Student: The target is prefoldin subunit 1 from jawed vertebrates, part of a chaperone complex. Which site does our 88-residue minibinder cover?

Target sequence: AFTELQAKVIDTQQKVKLADIQIEQLNRTKKHAHLTDAEIMTLVDETRMYEGVGRMFILQSKGVIHNQLLEKQKIAEEKIKELEQRKSYLERSVKDAEDNIREMLMARRAQ

Starting binder: GGEYITPEELAEKLLAAEGELILVLLLDEGLTYPFRFSSRAAKAFARRKLRIEEKARREGPLREEEAWRAWVKAAREVEREERRRRAQ

Backbone model:
């Protein structure tokens, strides 16, 4: 019983660490998309821009690429919020499990 | 929208651009910055693409997937060199 509960706490703590890593990766994606957008917006509108799609290329306007980069940032932000909510739930679960372990140990001592 | 072109067709357009800046974006391949193809970058890309194709050709004619990956690999190597050169 104690061993199984402690194993679950450790497993849940690892899931919290994974969420942190995923959030950091998504923040880097947002930053890179933002910097790319800023770079593209400095170019004249006539600059030829080809986008790779399905192992082919299509000529795209600056405005289309700008909108795609904004959407990429929005999707990353939404995923971050989702992961932050999951992380918060997992952290509460760990705290509750740790409290249960402590209560079990104190009850054993009182005997 | 526009007409789709093959990686080989794009490579030809990059070499023919004669100093015009052309950007290529590979957002879904994990590239975080646009490729800037000037005449120098286009020539460096062509040499790397050729080397990759010659290596792959020792296993027979290139398939579409292999040609795409060769294109992407050559482009990534050129972009890294160009960013390094600009950063000094």
């Amino acid at each position: 019983a104690f061993t199984e509960l402690q194993a679950k706490v450790i497993d849940t703590q690892q899931k919290v660490k994974l969420a942190d890593i995923q959030i950091e990766q998504l923040n880097r994606t947002k930053k890179h998309a933002h910097l790319t957008d800023a770079e593209i917006m400095t170019l004249v509108d006539e600059t030829r821009m080809y986008e790779g799609v399905g192992r082919m290329f299509i000529l795209q306007s600056k405005g289309v690429i700008h909108n795609q980069l904004l959407e990429k940032q929005k999707i990353a932000e939404e995923k971050i919020k989702e992961l932050e909510q999951r992380k918060s739930y997992l952290e509460r679960s760990v705290k509750d499990a740790e409290d249960n372990i402590r209560e079990m140990l104190m009850a054993r001592r009182a005997q | 929208g526009g007409e789709y072109i093959t990686p080989e067709e794009l490579a030809e357009k990059l070499l023919a651009a004669e100093g015009e800046l052309i950007l290529v974006l590979l957002l879904d391949e994990g590239l975080t910055y646009p490729f800037r193809f000037s005449s120098r970058a286009a020539k460096a890309f062509a040499r790397r693409k050729l080397r990759i194709e010659e290596k792959a050709r020792r296993e027979g004619p290139l398939r579409e997937e292999e040609a795409w990956r060769a294109w992407v690999k050559a482009a990534r190597e050129v972009e890294r060199e160009e960013r390094r050169r600009r950063a000094q």

Tutor: It covers a pair of strands and the neighboring helices. The binder's first strand pairs with target R48, Y50 and G52, while several nonpolar binder side chains gather around target Y50 and F57. All structures and binding effects here are computed, and none has been measured.

Student: Round one is I to K at position 22 of the binder. What does that isoleucine touch?

Tutor: It rests against target R48 and Y50. The replacement is predicted to impair binding severely, and no reliable pose emerges. Lysine probably fits the tyrosine less well, and it brings a positive charge near the arginine.

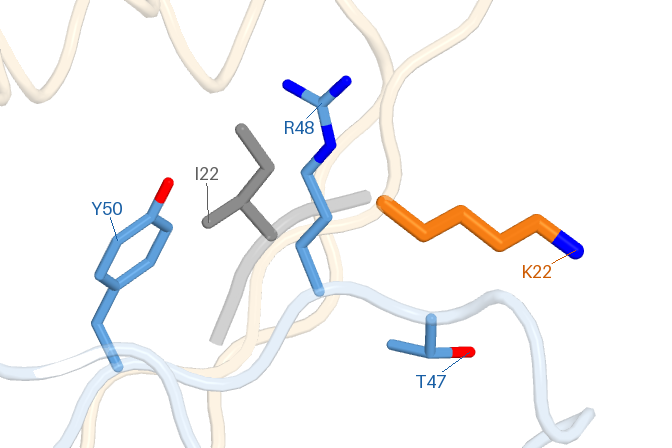
I to K at position 22, with the old side chain gray, the new one orange, and target T47, R48 and Y50 blue. Throughout, dashed lines are the polar contacts of just the one model drawn; only those that persist from model to model count as bonds in the text.

Student: Round two combines G to L at position 2, L to Y at position 23 and L to W at position 25.

Tutor: G2 grazes target I58. Both leucines pair with the target's backbone, with L23 touching target L43 and M49, and L25 touching target M49 and I65. Predicted affinity is far lower, with no dependable placement. The large rings may crowd the paired strands, though no replacement is isolated.

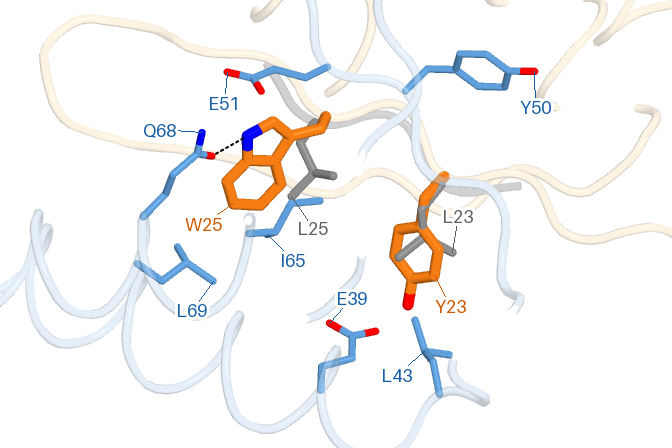
L to Y at position 23 and L to W at position 25, near target L43, Y50 and I65.

Student: What about E to R at position 3, L to G at position 23 and P to V at position 34?

Tutor: E3 skims target F57 and I58, L23 meets target L43 and M49, and P34 sits on target T36. This variant scores far below the start, and its pose is uncertain. Glycine could loosen the pairing strand, but the other replacements may contribute.

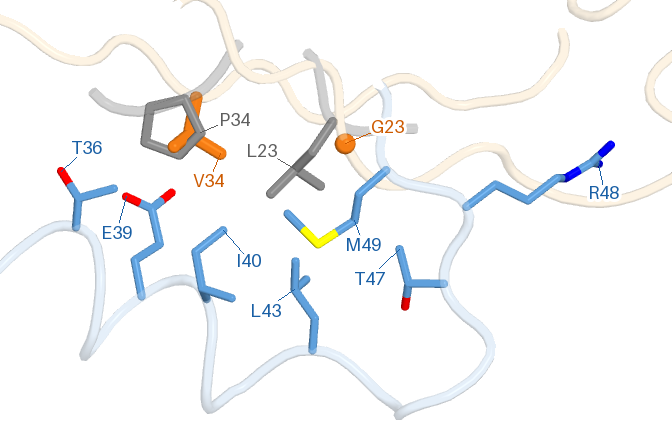
L to G at position 23 and P to V at position 34, with target T36, L43 and M49.

Student: Round four has Y to V at position 4, L to M at position 10 and E to Q at position 20.

Tutor: Y4 covers target V53, M56 and I58, L10 touches target Y50 and F57, and E20 forms a salt bridge with target R48. Together the replacements are expected to hurt greatly, leaving no trustworthy complex. Losing either the broad ring or the negative charge could matter.

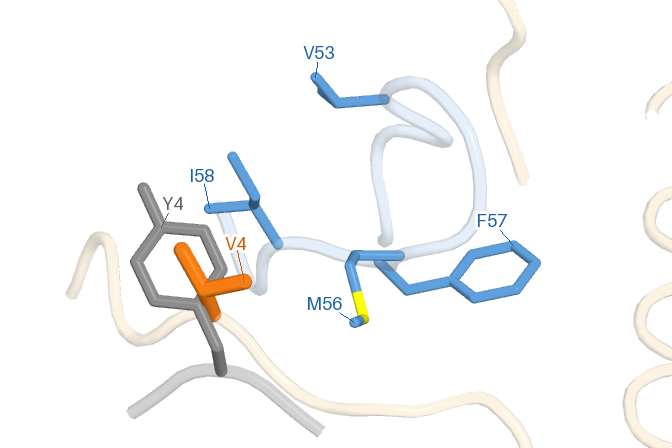
Y to V at position 4, beside target V53, M56 and I58.

Student: And E to V at position 20 alone, where glutamate pairs with target R48?

Tutor: That design is predicted to bind far more weakly and cannot be placed reliably. Valine cannot form a salt bridge, which suggests that this charge pair helps anchor the binder.

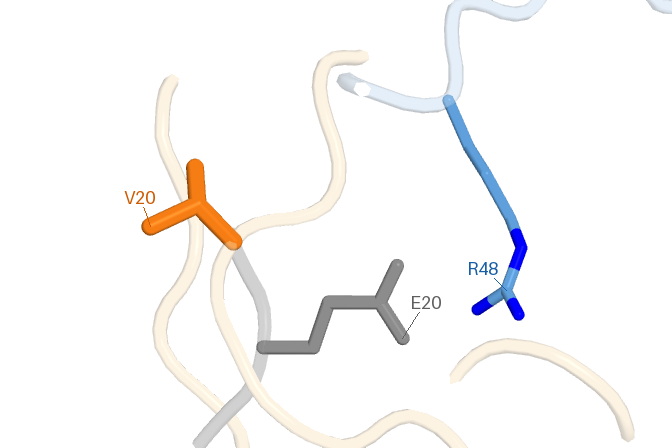
E to V at position 20, opposite target R48.

Student: Round six brings T to I at position 6, I to V at position 22 and F to Y at position 45.

Tutor: T6 touches target M56, I22 touches target R48 and Y50, and F45 has no lasting target contact. The variant scores below the start. The binder shifts, with V22 meeting target L43 and T47 and making backbone bonds to target R48 and Y50. I6 only brushes target M56, and binder E20 loses its salt bridge. The strands seem to slip into a less favorable alignment.

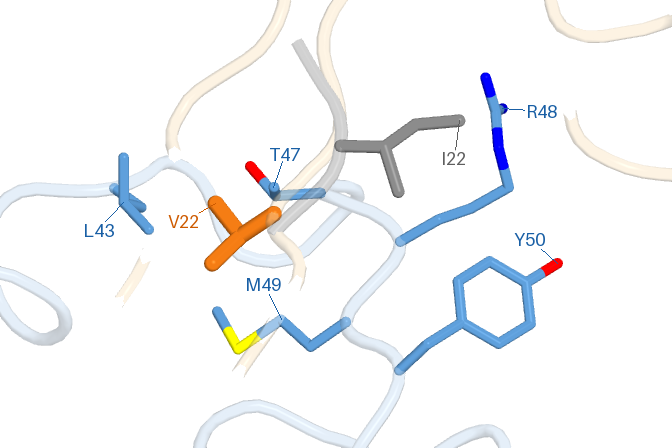
I to V at position 22, among target L43, T47, R48 and Y50.

Student: Next come L to V at position 23, L to E at position 27 and R to S at position 63.

Tutor: L23 contacts target L43 and M49, L27 leans on target L69, and R63 has no stable partner on the target. This set is predicted to improve binding greatly and becomes the running best. V23 keeps the backbone bonds and its contact with target M49, E27 forms a salt bridge with target K72, and S63 grazes target R55. Binder L31 also settles against target T29 and H32. Valine's preference for strands and the new charge pair are plausible reasons, but their shares cannot be separated.

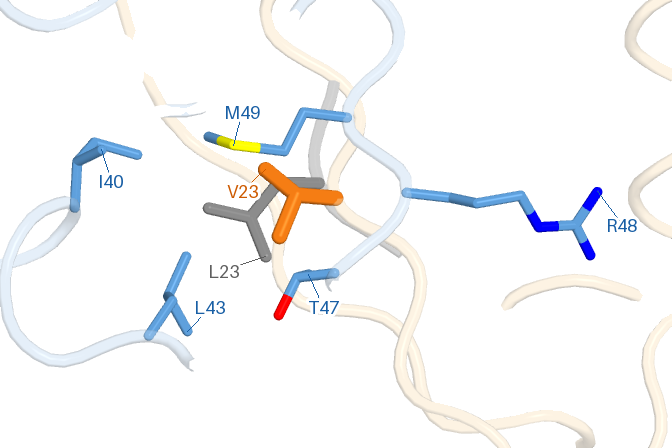
L to V at position 23, near target L43, R48 and M49.

Student: With those three carried forward, round eight adds G to L at position 2, T to M at position 6 and L to T at position 62.

Tutor: G2 lightly touches target I58 and L59, T6 lies on target M56, and L62's backbone hydrogen bonds to target R55. Predicted affinity is lower than for the running best. M6 keeps its partner, but L2 and T62 make no lasting target contact, and binder E64 and W68 lose their packing against target R55 and G52, respectively. Looser packing there may be the cost.

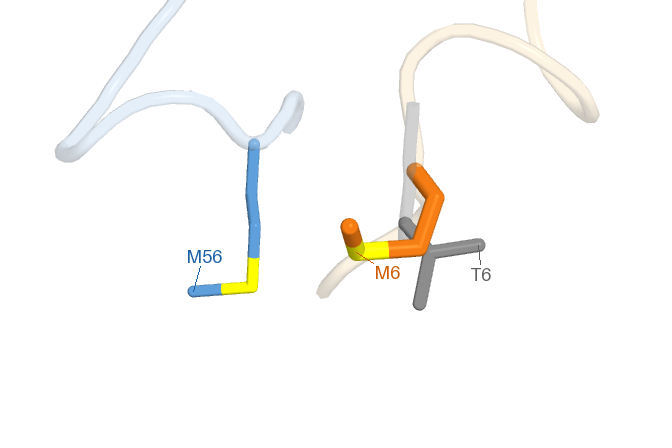
T to M at position 6, beside target M56.

Student: How about G to S at position 2, K to V at position 13 and L to A at position 25?

Tutor: G2 skims target I58 and L59, K13 touches target Y50, and L25's side chain reaches target E51 and I65. The combination is expected to hurt. S2 and V13 behave much as before, while A25 retains its backbone bonds but loses the packing. That hints that strand pairing needs side-chain support.

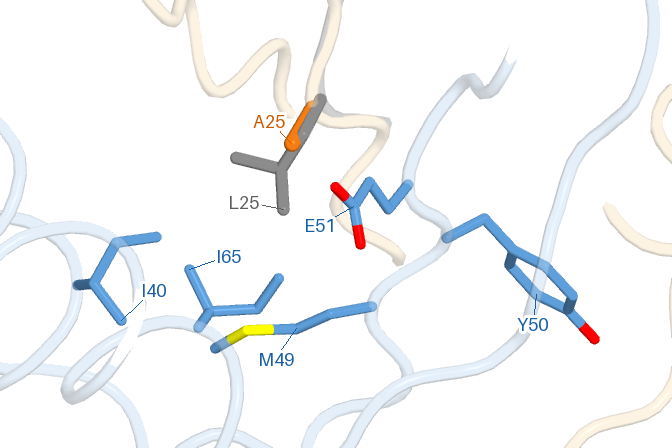
L to A at position 25, with target Y50, E51 and I65.

Student: Round ten is A to S at position 17, A to L at position 70 and W to F at position 71.

Tutor: Neither alanine steadily touches the target, whereas W71 rests on target F57. The design scores below the running best. None of the new residues holds a target contact, so the smaller ring may fall short, although effects within the binder are also possible.

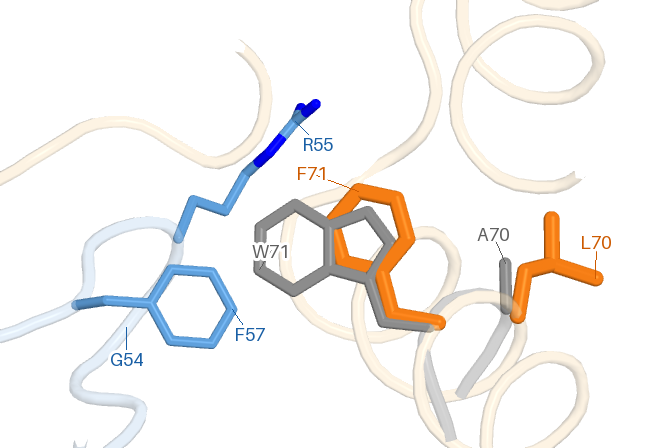
W to F at position 71 and A to L at position 70, with target R55 and F57.

Student: What of I to H at position 5, V to I at position 23 and W to H at position 71?

Tutor: I5 lies against target Y50 and F57, V23 against target M49, and W71 against target F57. This variant is predicted to bind more weakly. I23 adds contact with target L43, and H5 keeps a backbone bond to target F57, but neither histidine packs against that phenylalanine. Uncovering its ring probably outweighs the gains.

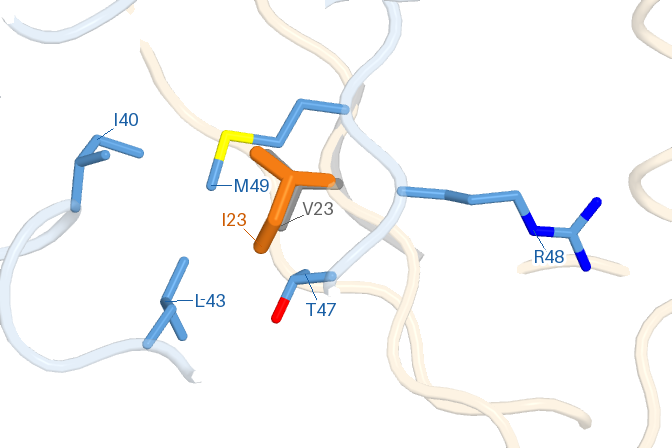
V to I at position 23, near target L43 and M49.

Student: Round twelve is E to F at position 20, again at the salt bridge with target R48.

Tutor: Predicted affinity is far lower, and no convincing pose appears. A large nonpolar side chain fares as poorly as the small one did, which points to the missing charge more than to size.

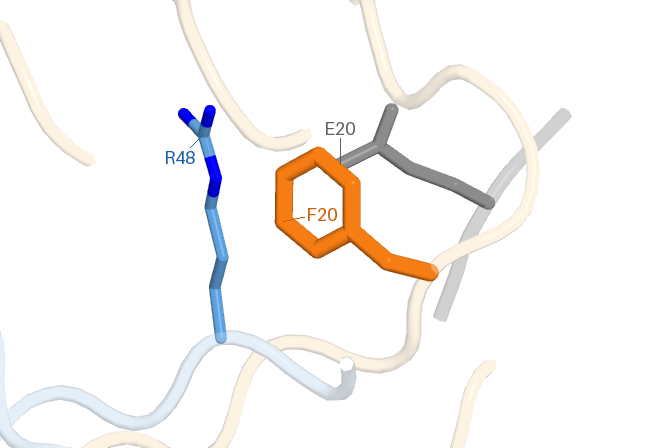
E to F at position 20, opposite target R48.

Student: And Y to F at position 4, where the ring covers target V53, M56 and I58?

Tutor: Predicted binding is essentially unchanged, so the running best keeps tyrosine. Phenylalanine touches the same residues, suggesting that the ring does the work and the hydroxyl adds little.

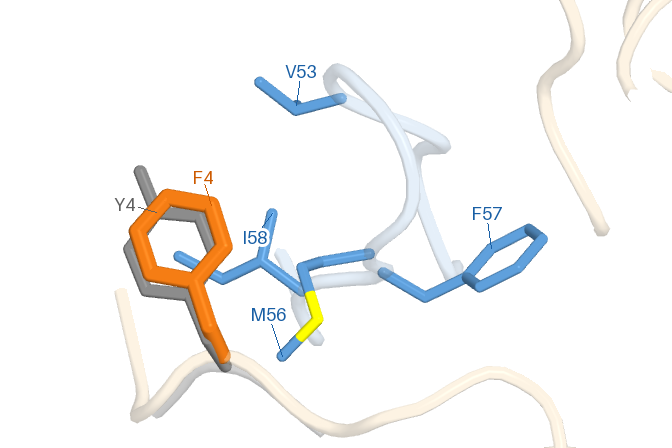
Y to F at position 4, against target V53, M56 and I58.

Student: Round fourteen is L to D at position 26.

Tutor: L26 sits against target F57. The replacement is expected to hurt badly. Aspartate only grazes target G52 and K72, and neighboring binder L25 loses its packing against target E51 and I65. Burying a charge beside an aromatic ring is probably costly enough to disturb the strand.

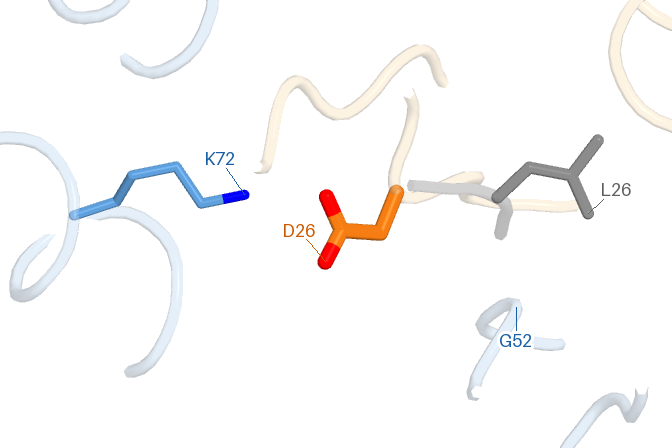
L to D at position 26, with target G52 and K72 and the old binder laid onto the new pose.

Student: What happens with I to Y at position 5, T to I at position 6 and V to K at position 24?

Tutor: I5 packs against target Y50 and F57, V24 lightly touches the same pair, and T6 meets target M56. The variant scores far below the running best, without a credible pose. Extra bulk or charge near those rings might be responsible, but the cause is unresolved.

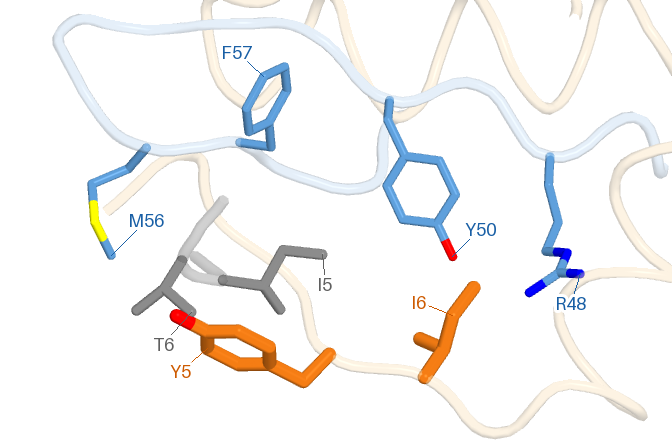
I to Y at position 5 and T to I at position 6, laid onto the earlier pose near target Y50, M56 and F57.

Student: Round sixteen is L to E at position 62, whose backbone bonds to target R55.

Tutor: It scores about level with the running best and is not kept. E62 has no persistent target contact, so that bond appears dispensable, and its loss is unlikely to explain round eight by itself.

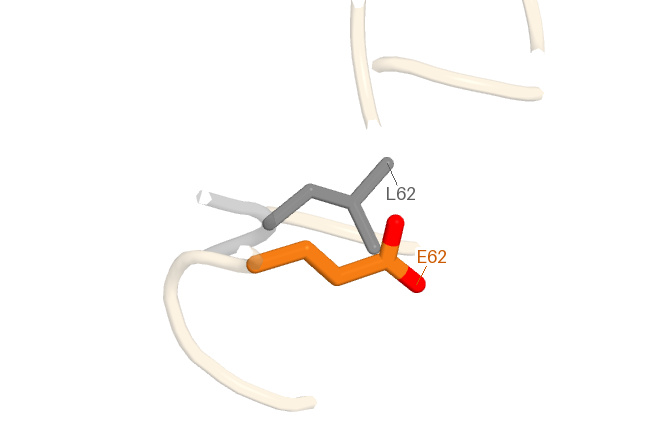
L to E at position 62, with no target residue close enough to draw.

Student: How does W to M at position 68 fare?

Tutor: In the running best, W68 lies against target G52. The replacement is predicted to improve binding and is carried forward. M68 touches the same glycine, so the contacts do not explain the gain. A flexible side chain may simply fit more easily there.

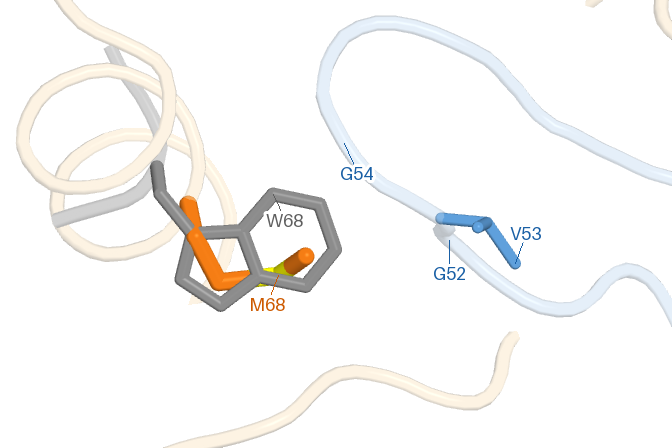
W to M at position 68, beside target G52, V53 and G54.

Student: Round eighteen is L to V at position 10, which touches target Y50 and F57.

Tutor: Predicted affinity hardly moves, and leucine stays. V10 reaches both rings, and binder L14 now meets target Y50. However, binder I5 and P7 lose their packing against target F57, and binder T6 leaves target M56. These changes may offset each other.

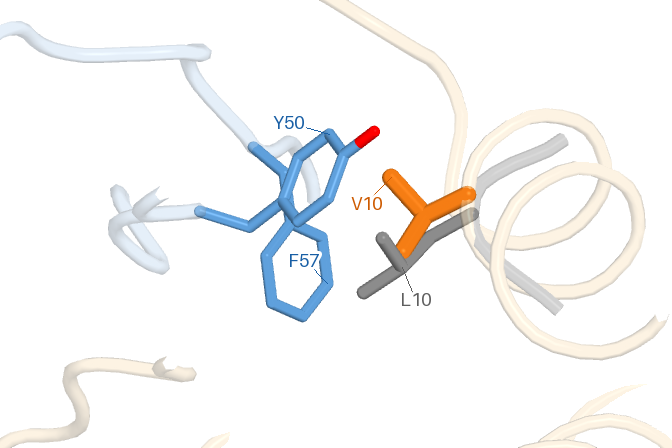
L to V at position 10, with target Y50 and F57.

Student: And E to Q at position 64, where glutamate rests against target G54 and R55?

Tutor: No real change in binding is expected, so glutamate remains. Q64 keeps only the contact with target G54. Unlike binder E20, this acid has no salt bridge to its nearby arginine, which may be why its charge matters little.

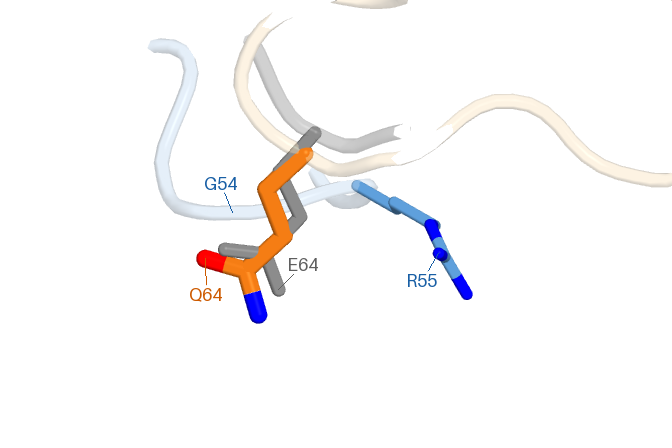
E to Q at position 64, near target G54 and R55.

Student: Which design is best overall?

Tutor: It carries L to V at position 23, L to E at position 27, R to S at position 63 and W to M at position 68. It is predicted to bind far more tightly than the start, with a confidently modeled interface.

Its sequence: GGEYITPEELAEKLLAAEGELIVVLLEDEGLTYPFRFSSRAAKAFARRKLRIEEKARREGPLSEEEAMRAWVKAAREVEREERRRRAQ

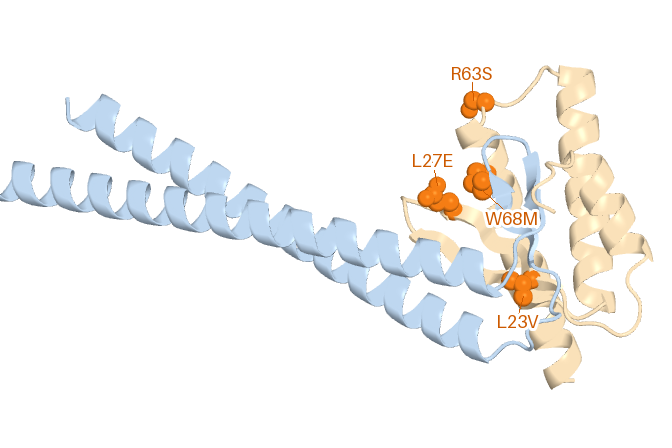
The whole final complex, with the target pale blue, the binder pale orange, and side chains that differ from the start as orange spheres.

Student: So what does this target want from a binder?

Tutor: The predictions favor a strand paired with target R48, Y50 and G52, carrying isoleucine at binder position 22, a compact nonpolar residue at 23 and leucine at 25. They favor nonpolar cover for target Y50 and F57, supplied by binder I5, L10, L26 and W71, though valine also serves at 10. Binder position 4 suits an aromatic ring, and 68 suits methionine over tryptophan. Glutamate at 20 should face target R48, and glutamate at 27 may help opposite target K72, although it is never assessed alone.

They argue against removing the charge at binder position 20, or placing lysine at 22 or aspartate at 26. Less certainly, because these replacements come in groups, they also discourage glycine or tyrosine at 23, alanine or tryptophan at 25, and smaller rings at 71.